# Reading a Helical Site Through a Nanobody's Side Chains

A phenylalanine on a helix, with charged neighbours on either side, gives this site its character: a greasy patch in a salty setting. It belongs to holo-[acyl-carrier-protein] synthase from Planctomycetota, the enzyme that fits acyl carrier protein with its phosphopantetheine arm. The binder is a nanobody. Every structure and every binding outcome here is computed, not measured.

Target sequence: MFFLQSFRGVKVYIGIDLVEVGRIRDLFTRHESFLGRIYTPKEVEYSLSKRNKFEHLAARFAIKEAVVKALGTGMKWTDIELLNDPSGRPYLKLHGRAKELANEKGIHTWDVSITHTKEHAVGQVLLMPGISSR

Starting nanobody: QVQLVETGGGLVQAGGSLRLSCAASGNISRVQMYGWYRQAPGKQRELVAAIFKGGRILYADSVQGRFTISRDNAKNAVYLQMNSLTPEDTAVYFCNALKVSPRPGGPSYDYWGQGTQVTVSS

Here is the predicted structure of the unmutated complex.
């Protein structure tokens, strides 16, 4: 019954992370180079356009940490990019080593959810095989 | 408290150039970032360019290679040189200063100028 075992063998990868907004604000103040090592230019541009800048930066950091928890290490922080569509809905793009790790694990689709307060941001990621049966 | 005054806006033909100036005064010793933002009619305010205390510079994708942000610390001034202007650059341009508390977990504050109109005609 190889057909049934294939369905049972579907692996879903889950990651979640909680980030203190104040930690991100402190890093911004003391370690300006932090922005270029952690965030893509588009992530910084989007976050700095918002009134609650540090909540948005914290949410992006939380997603990056959530992806690392789901996929493992060895990727650059900038390989994990959280963007927004015109409606403001977040979506995840993987680049470089992060994309390679996803491919190695048979991952072809993913989704994210974020939430934040003045004090904390939470990022959750779900990574799974696509519906591609071929 | 930080006060910001923009100058240099105006009407210019497409392909032209303008230089915006922002004079900063008040308690500016802890400003971590100066920025230029713009807001076109019916649109949300968006970042155009930022210059950080340590000298790092960021540009929005839409202005990369055409605009240059700079600062003069002796004059407490921030500039935006805008070249190769198009009608899509038409907006009110705002100078911004971001202050962040040096204490862990401390607050941050944005300060804004009154804005200066830039109009690019075809």

Numbering runs sequentially along each chain. The phenylalanine is target F28, and binder residues Q32, F52, L98 and V100 all pack on it in the starting model. Around it, binder Y37 and L47 hold target L48, L58 packs on P41 and V44, D61 pairs with K42, and D110 pairs with K53. This design is the first reference; a variant replaces it only if predicted to do better.

## 1. F52→S / P102→I

Q: In CDR2, F52 packs on target F28, E32 and L35; in CDR3, the backbone of P102 hydrogen-bonds to R30. What follows if the first becomes a small polar serine and the second a greasy isoleucine?

A: The modelled interface deteriorates sharply, and the reference stays. The variant's pose is too uncertain to read contacts from, so neither mutation can be singled out.

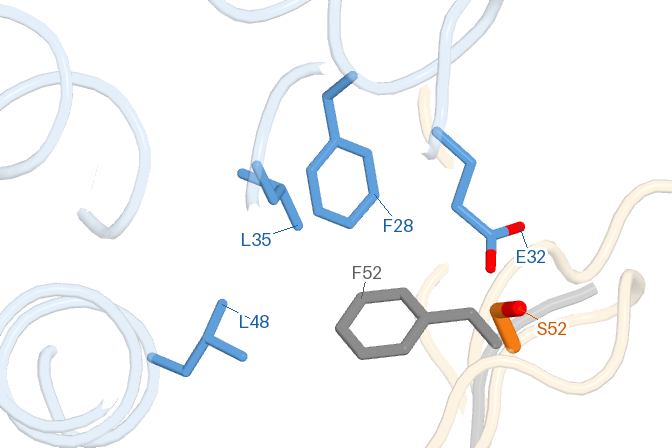
F52→S laid onto the reference pose, old side chain gray and new one orange, with target F28, E32, L35 and L48 in blue. These views use one predicted model apiece and draw its polar contacts as dashes; the text follows the consensus of the predictions, so the two can differ.

## 2. V100→L / G106→W

Q: Both sites are in CDR3. V100 packs on target R25 and F28, while the backbone of G106 hydrogen-bonds to R25. Can the loop take a longer aliphatic and a large aromatic?

A: By the model, this variant is far less likely to bind, and the reference is kept. Tryptophan's bulk in place of glycine may be the difficulty, but the model settles on no dependable pose that would show it.

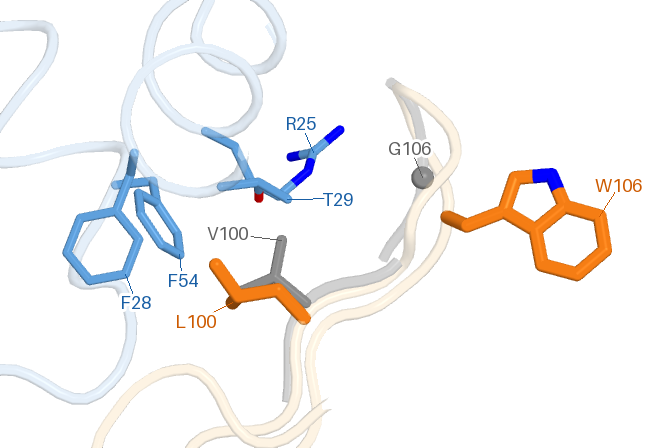
V100→L and G106→W, with target R25, F28, T29 and F54.

## 3. Q32→L / G54→S / V100→Y / S108→N

Q: Q32 in CDR1 packs on target F28 and T29, G54 in CDR2 makes a backbone hydrogen bond to E32, and in CDR3 V100 covers R25 and F28 while S108 touches F54. What do four mutations do together?

A: Predicted affinity is much lower, so nothing carries forward. The new contacts cannot be trusted, and with four changes at once the cause stays open.

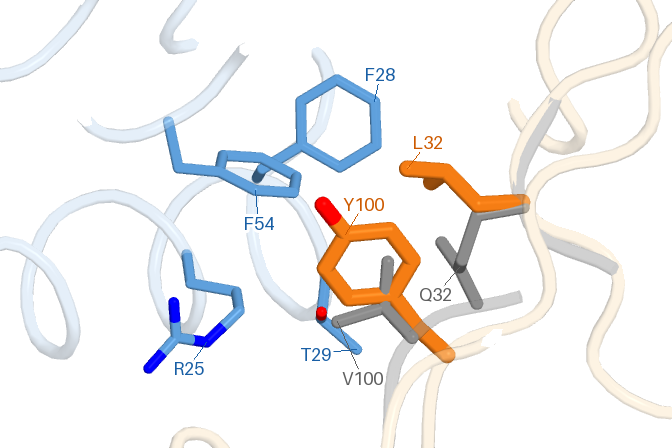
Q32→L and V100→Y laid onto the reference pose, with target R25, F28, T29 and F54.

## 4. G54→K / V100→L / P104→E

Q: G54 and V100 change again, now joined by P104, a CDR3 residue lying near target D26 and R30 with little contact. Does adding charge help?

A: The variant underperforms in silico, and the reference remains. K54 keeps the backbone bond to E32 and packs on it, but L100 exchanges R25 and F28 for T29, and L98 also leaves F28. E104 sits close to D26, where two negative charges probably repel.

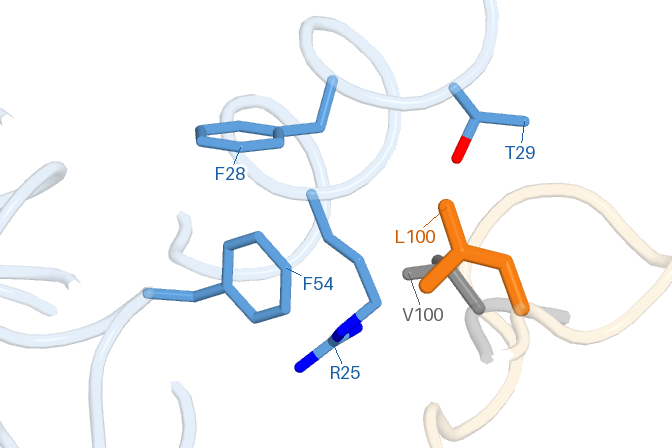
V100→L, with target R25, F28, T29 and F54.

## 5. L58→F / V100→I

Q: L58 in CDR2 packs on target P41 and V44; V100 keeps its place on R25 and F28. What if one becomes aromatic and the other a slightly larger aliphatic?

A: Predicted affinity is higher, and this variant becomes the reference. F58 holds P41 and V44 and adds E45, while I100 stays on F28 and reaches T29 and F54. Larger greasy surfaces plausibly help, though backbone bonds from R56 to E32 and from P102 to R30 are lost.

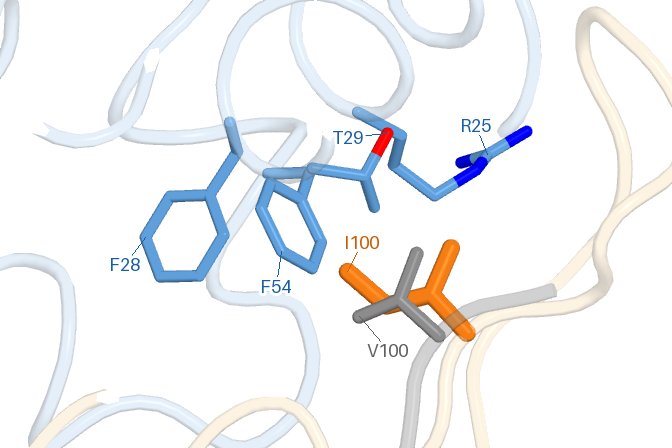
V100→I, with target R25, F28, T29 and F54.

## 6. R56→Y / I100→Y

Q: R56 in CDR2 now packs on target S33, and I100 on F28, T29 and F54. Would a tyrosine at each place grip better?

A: The modelled interface gets much worse, leaving the reference unchanged. Y56 actually gains, packing on E32, S33, L35 and G36 and hydrogen-bonding to the backbone of G36. Y100, however, gives up F28 for R25, and L98 leaves F28 too. Lost cover on that phenylalanine may outweigh the gains.

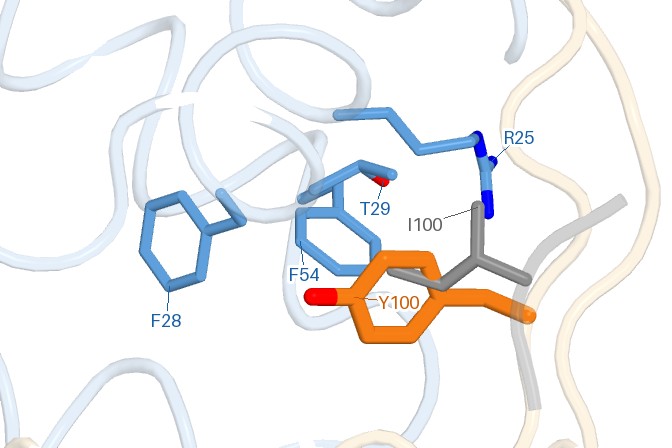
I100→Y, with target R25, F28, T29 and F54.

## 7. R56→K / L98→W / G105→W

Q: L98 packs on target F28 and F54, and the backbone of G105 hydrogen-bonds to R25 and D26. How do two tryptophans in CDR3 fare, alongside a lysine at 56?

A: They fare badly: the variant is much less likely to bind, by the model, and is dropped. W98 keeps both phenylalanines and K56 packs on E32, but W105 packs on G22 and D26 without the backbone bonds. That loss is one possible reason among three mutations.

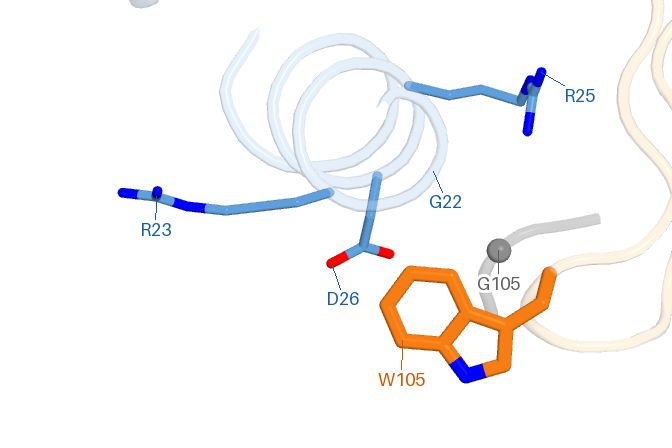
G105→W, with target G22, R23, R25 and D26.

## 8. F58→I / L98→V / G105→H / S108→F

Q: Here F58 and L98 shrink, while G105 and S108 grow. Does the exchange pay?

A: It does not; the variant strongly underperforms in silico, and the reference holds. I58 keeps only V44, V98 no longer reaches F28 or F54, and H105 packs on G22 without the backbone bonds. F108 does cover K53 and F54. The smaller side chains likely leave greasy surface uncovered.

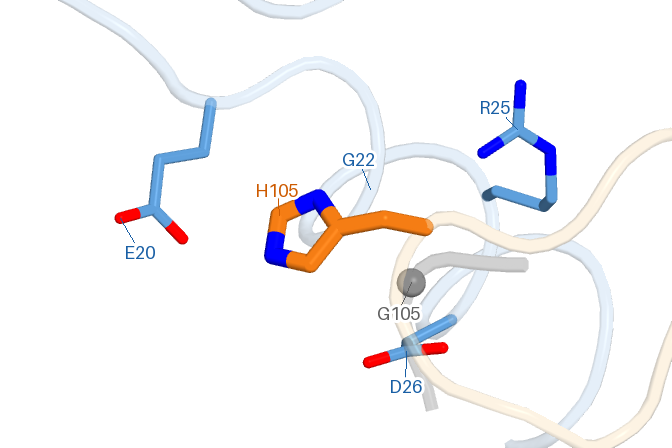
G105→H, with target E20, G22, R25 and D26.

## 9. Q32→K / F52→T / S108→L

Q: Q32 packs on target T29, F52 on F28, E32 and L35, and S108 on F54. What if these become a positive, a small polar and a greasy residue?

A: The variant outperforms the reference in silico and takes its place. K32 forms a salt bridge with E32, hydrogen-bonds to the backbone of T29 and packs on F28. T52 gives up packing for a hydrogen bond to E32, and L108 spreads over R25, F28, T29 and F54. Opposite charge at 32 and added grease at 108 are plausible causes, not separated here.

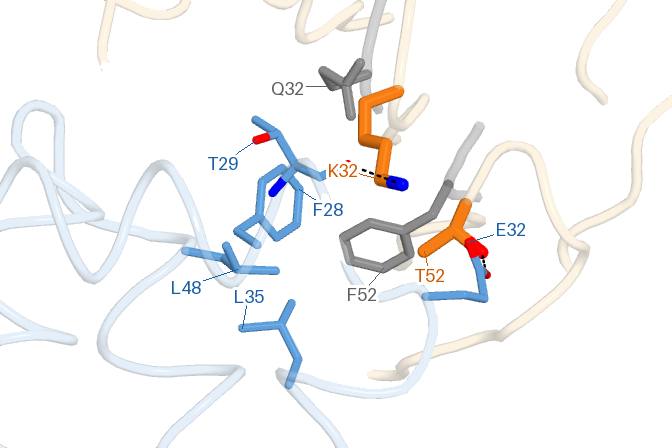
Q32→K and F52→T, with target F28, T29, E32, L35 and L48.

## 10. T52→F / I100→G / G106→S

Q: Position 52 returns to phenylalanine, I100 loses its side chain, and G106, whose backbone bonds to target R25, becomes serine. Does F52 still earn its place?

A: Not in this company: the modelled interface deteriorates greatly, and the reference survives. F52 regains F28, E32 and L35, but K32 loses its bonds to E32 and T29, G100 touches nothing steadily, and the backbone bond at 106 disappears. The lost polar contacts may cost more than the packing returns.

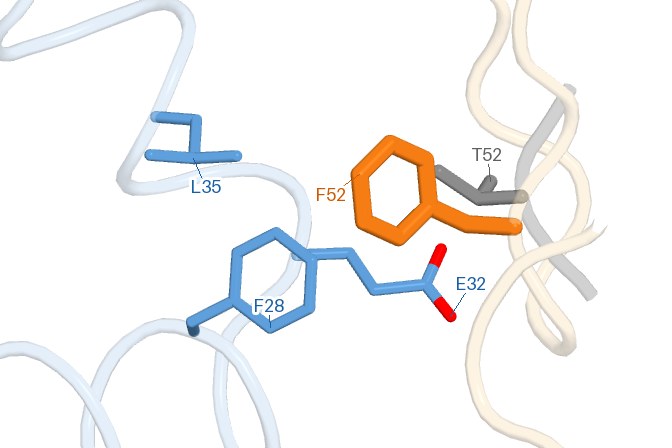
T52→F, with target F28, E32 and L35.

## 11. A50→Y / L108→W

Q: A50 in CDR2 lies near target L48, and L108 covers R25, F28, T29 and F54. Is more aromatic surface welcome?

A: Predicted affinity drops heavily, and both mutations are set aside. Y50 packs on L35 and L48, but W108 shifts to R25, K53 and F54, leaving F28 and T29, while M33 leaves L48. Tryptophan may simply be too large at 108.

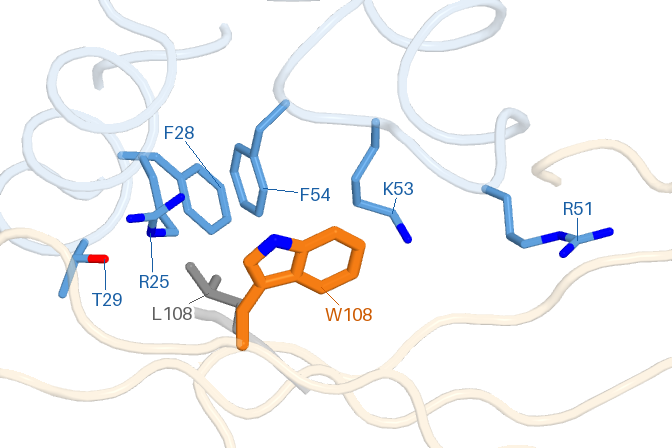
L108→W, with target R25, F28, T29, R51, K53 and F54.

## 12. T52→F / R56→Y

Q: Both aromatic mutations have appeared before, in other company. What do they do side by side in CDR2?

A: Together they are less likely to bind, by the model, so the reference stays. F52 packs on F28, E32 and L35; Y56 packs on E32 and L35 and hydrogen-bonds to the backbone of G36. Meanwhile M33 loses F28 and L48, so the new rings perhaps displace useful packing.

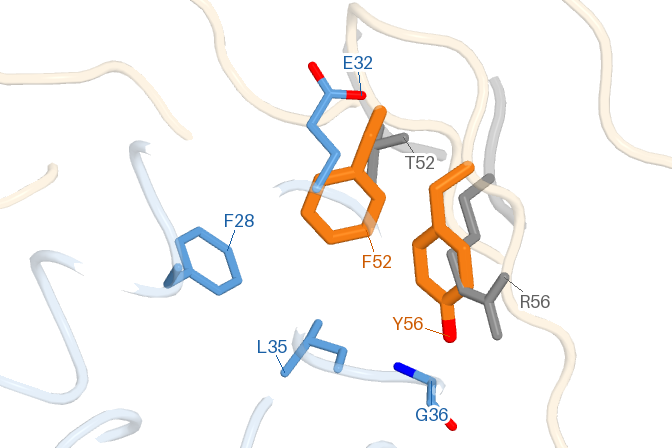
T52→F and R56→Y, with target F28, E32, L35 and G36.

## 13. R56→I / P104→L / G106→P / L108→M

Q: One greasy mutation falls in CDR2 and three mutations fall in CDR3. Can the loop absorb them?

A: The modelled interface deteriorates, and none is adopted. I56 packs on E32 and S33, but L104 and P106 make no steady contact, the backbone bonds to R25 from 105 and 106 vanish, and M108 keeps only F54. Those losses plausibly matter, without saying which mutation counts most.

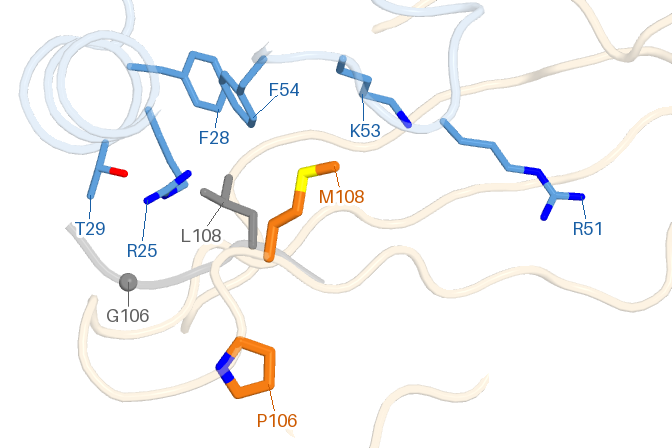
G106→P and L108→M, with target R25, F28, T29, R51, K53 and F54.

## 14. T52→D / Y59→H / P107→E

Q: T52 hydrogen-bonds to target E32, while Y59 and P107 lie near E45 and R25 with little contact. What does added negative charge do?

A: Predicted affinity is far lower, and the reference is retained. Aspartate beside E32 would probably be repelled, but the pose is too unsure to confirm it.

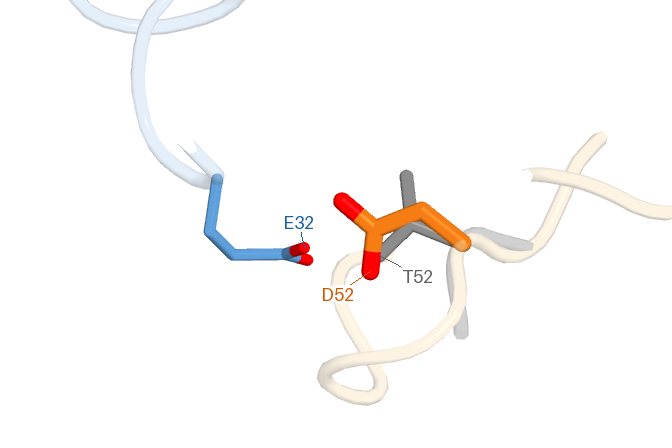
T52→D laid onto the reference pose, with target E32.

## 15. G55→R / P104→R

Q: G55 lies near target E32, and P104 near D26 and R30. Do two arginines find partners?

A: The prediction is essentially level, and the reference is not replaced. R104 forms a salt bridge with D26 but sits close to the like-charged R30, which may cancel the benefit. R55 finds no lasting contact.

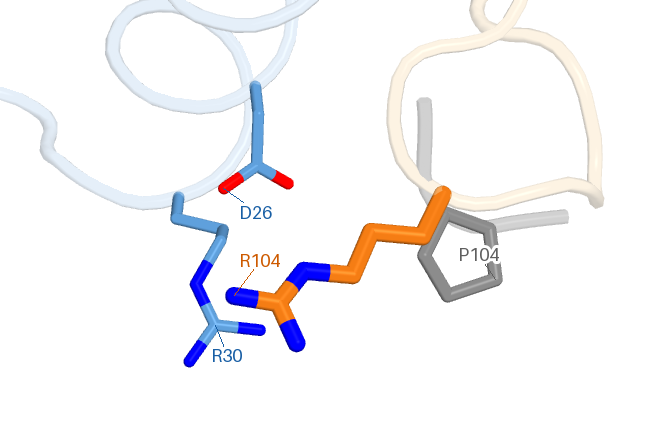
P104→R, with target D26 and R30.

## 16. M33→F / G105→Q

Q: M33 in CDR1 packs on target F28 and L48, and the backbone of G105 bonds to R25. Would a ring and a polar amide do better?

A: The variant falls far behind in silico and is discarded. Its contacts cannot be resolved reliably, so the reason remains unknown.

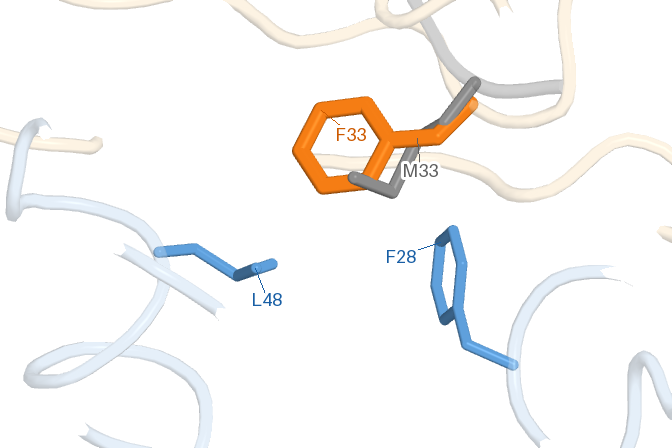
M33→F, with target F28 and L48.

## 17. T52→V / R56→D / I100→S / G105→K

Q: T52 hydrogen-bonds to target E32, R56 packs on G36, I100 on T29, and the backbone of G105 bonds to R25. What if all four change?

A: The modelled interface improves, and this variant becomes the reference. K105 forms a salt bridge with E20, packs on E20, G22 and D26, and keeps the backbone bond to R25. V52, D56 and S100 make only slight contact, and K32 loses its salt bridge with E32. Lysine's charge among acidic residues is the likeliest gain, though no variant isolates it.

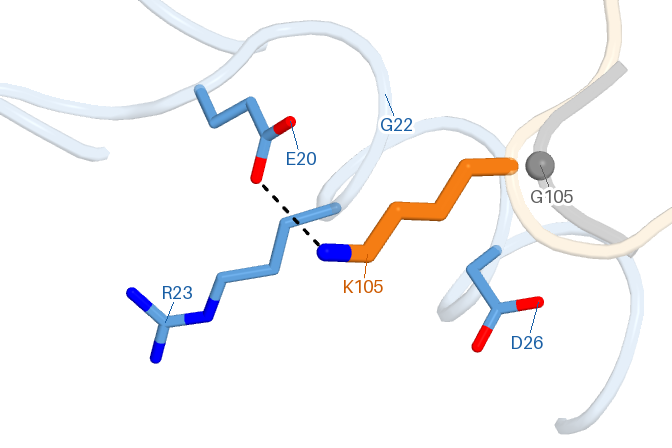
G105→K, with target E20, G22, R23 and D26.

## What this target wants from a binder

The last reference is the best design overall, predicted to be far stronger than the start. It carries K32, V52, D56, F58, S100, K105 and L108.

Final nanobody: QVQLVETGGGLVQAGGSLRLSCAASGNISRVKMYGWYRQAPGKQRELVAAIVKGGDIFYADSVQGRFTISRDNAKNAVYLQMNSLTPEDTAVYFCNALKSSPRPKGPLYDYWGQGTQVTVSS

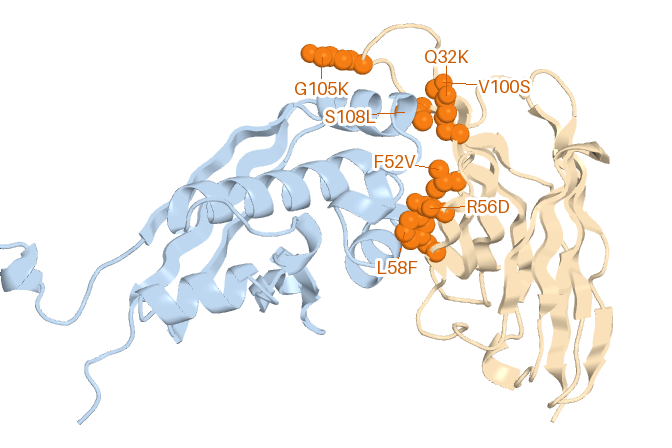
The whole final complex, target pale blue and binder pale orange, with side chains that differ from the start as orange spheres.

The predictions favor grease around target F28, L48 and F54: M33, L98 and L108 in the binder supply it. At 108, leucine appears in a gain, while asparagine, phenylalanine, tryptophan and methionine appear only in losses. At 58, phenylalanine looks better placed than isoleucine, packing on L35, G36 and V44 in the final model.

Positive charge suits two places. K32 accompanies a gain and still packs on F28, even without its salt bridge. K105 meets E20 and D26, whereas tryptophan, histidine and glutamine at 105 all come with large losses. Negative charge looks risky at 52 and 104, close to E32 and D26.

G106 is best left alone, since tryptophan, serine and proline there all accompany losses. The framework contacts of Y37 and L47 with L48, and the salt bridge from D110 to K53, are worth keeping.

Positions 52, 56 and 100 are less clear. Small residues at all three sit in the best design with little contact, and tyrosine at 56 or 100 appears only in losses. Nearly every lesson comes from mutations made together, so each is a lead to test singly, not a rule.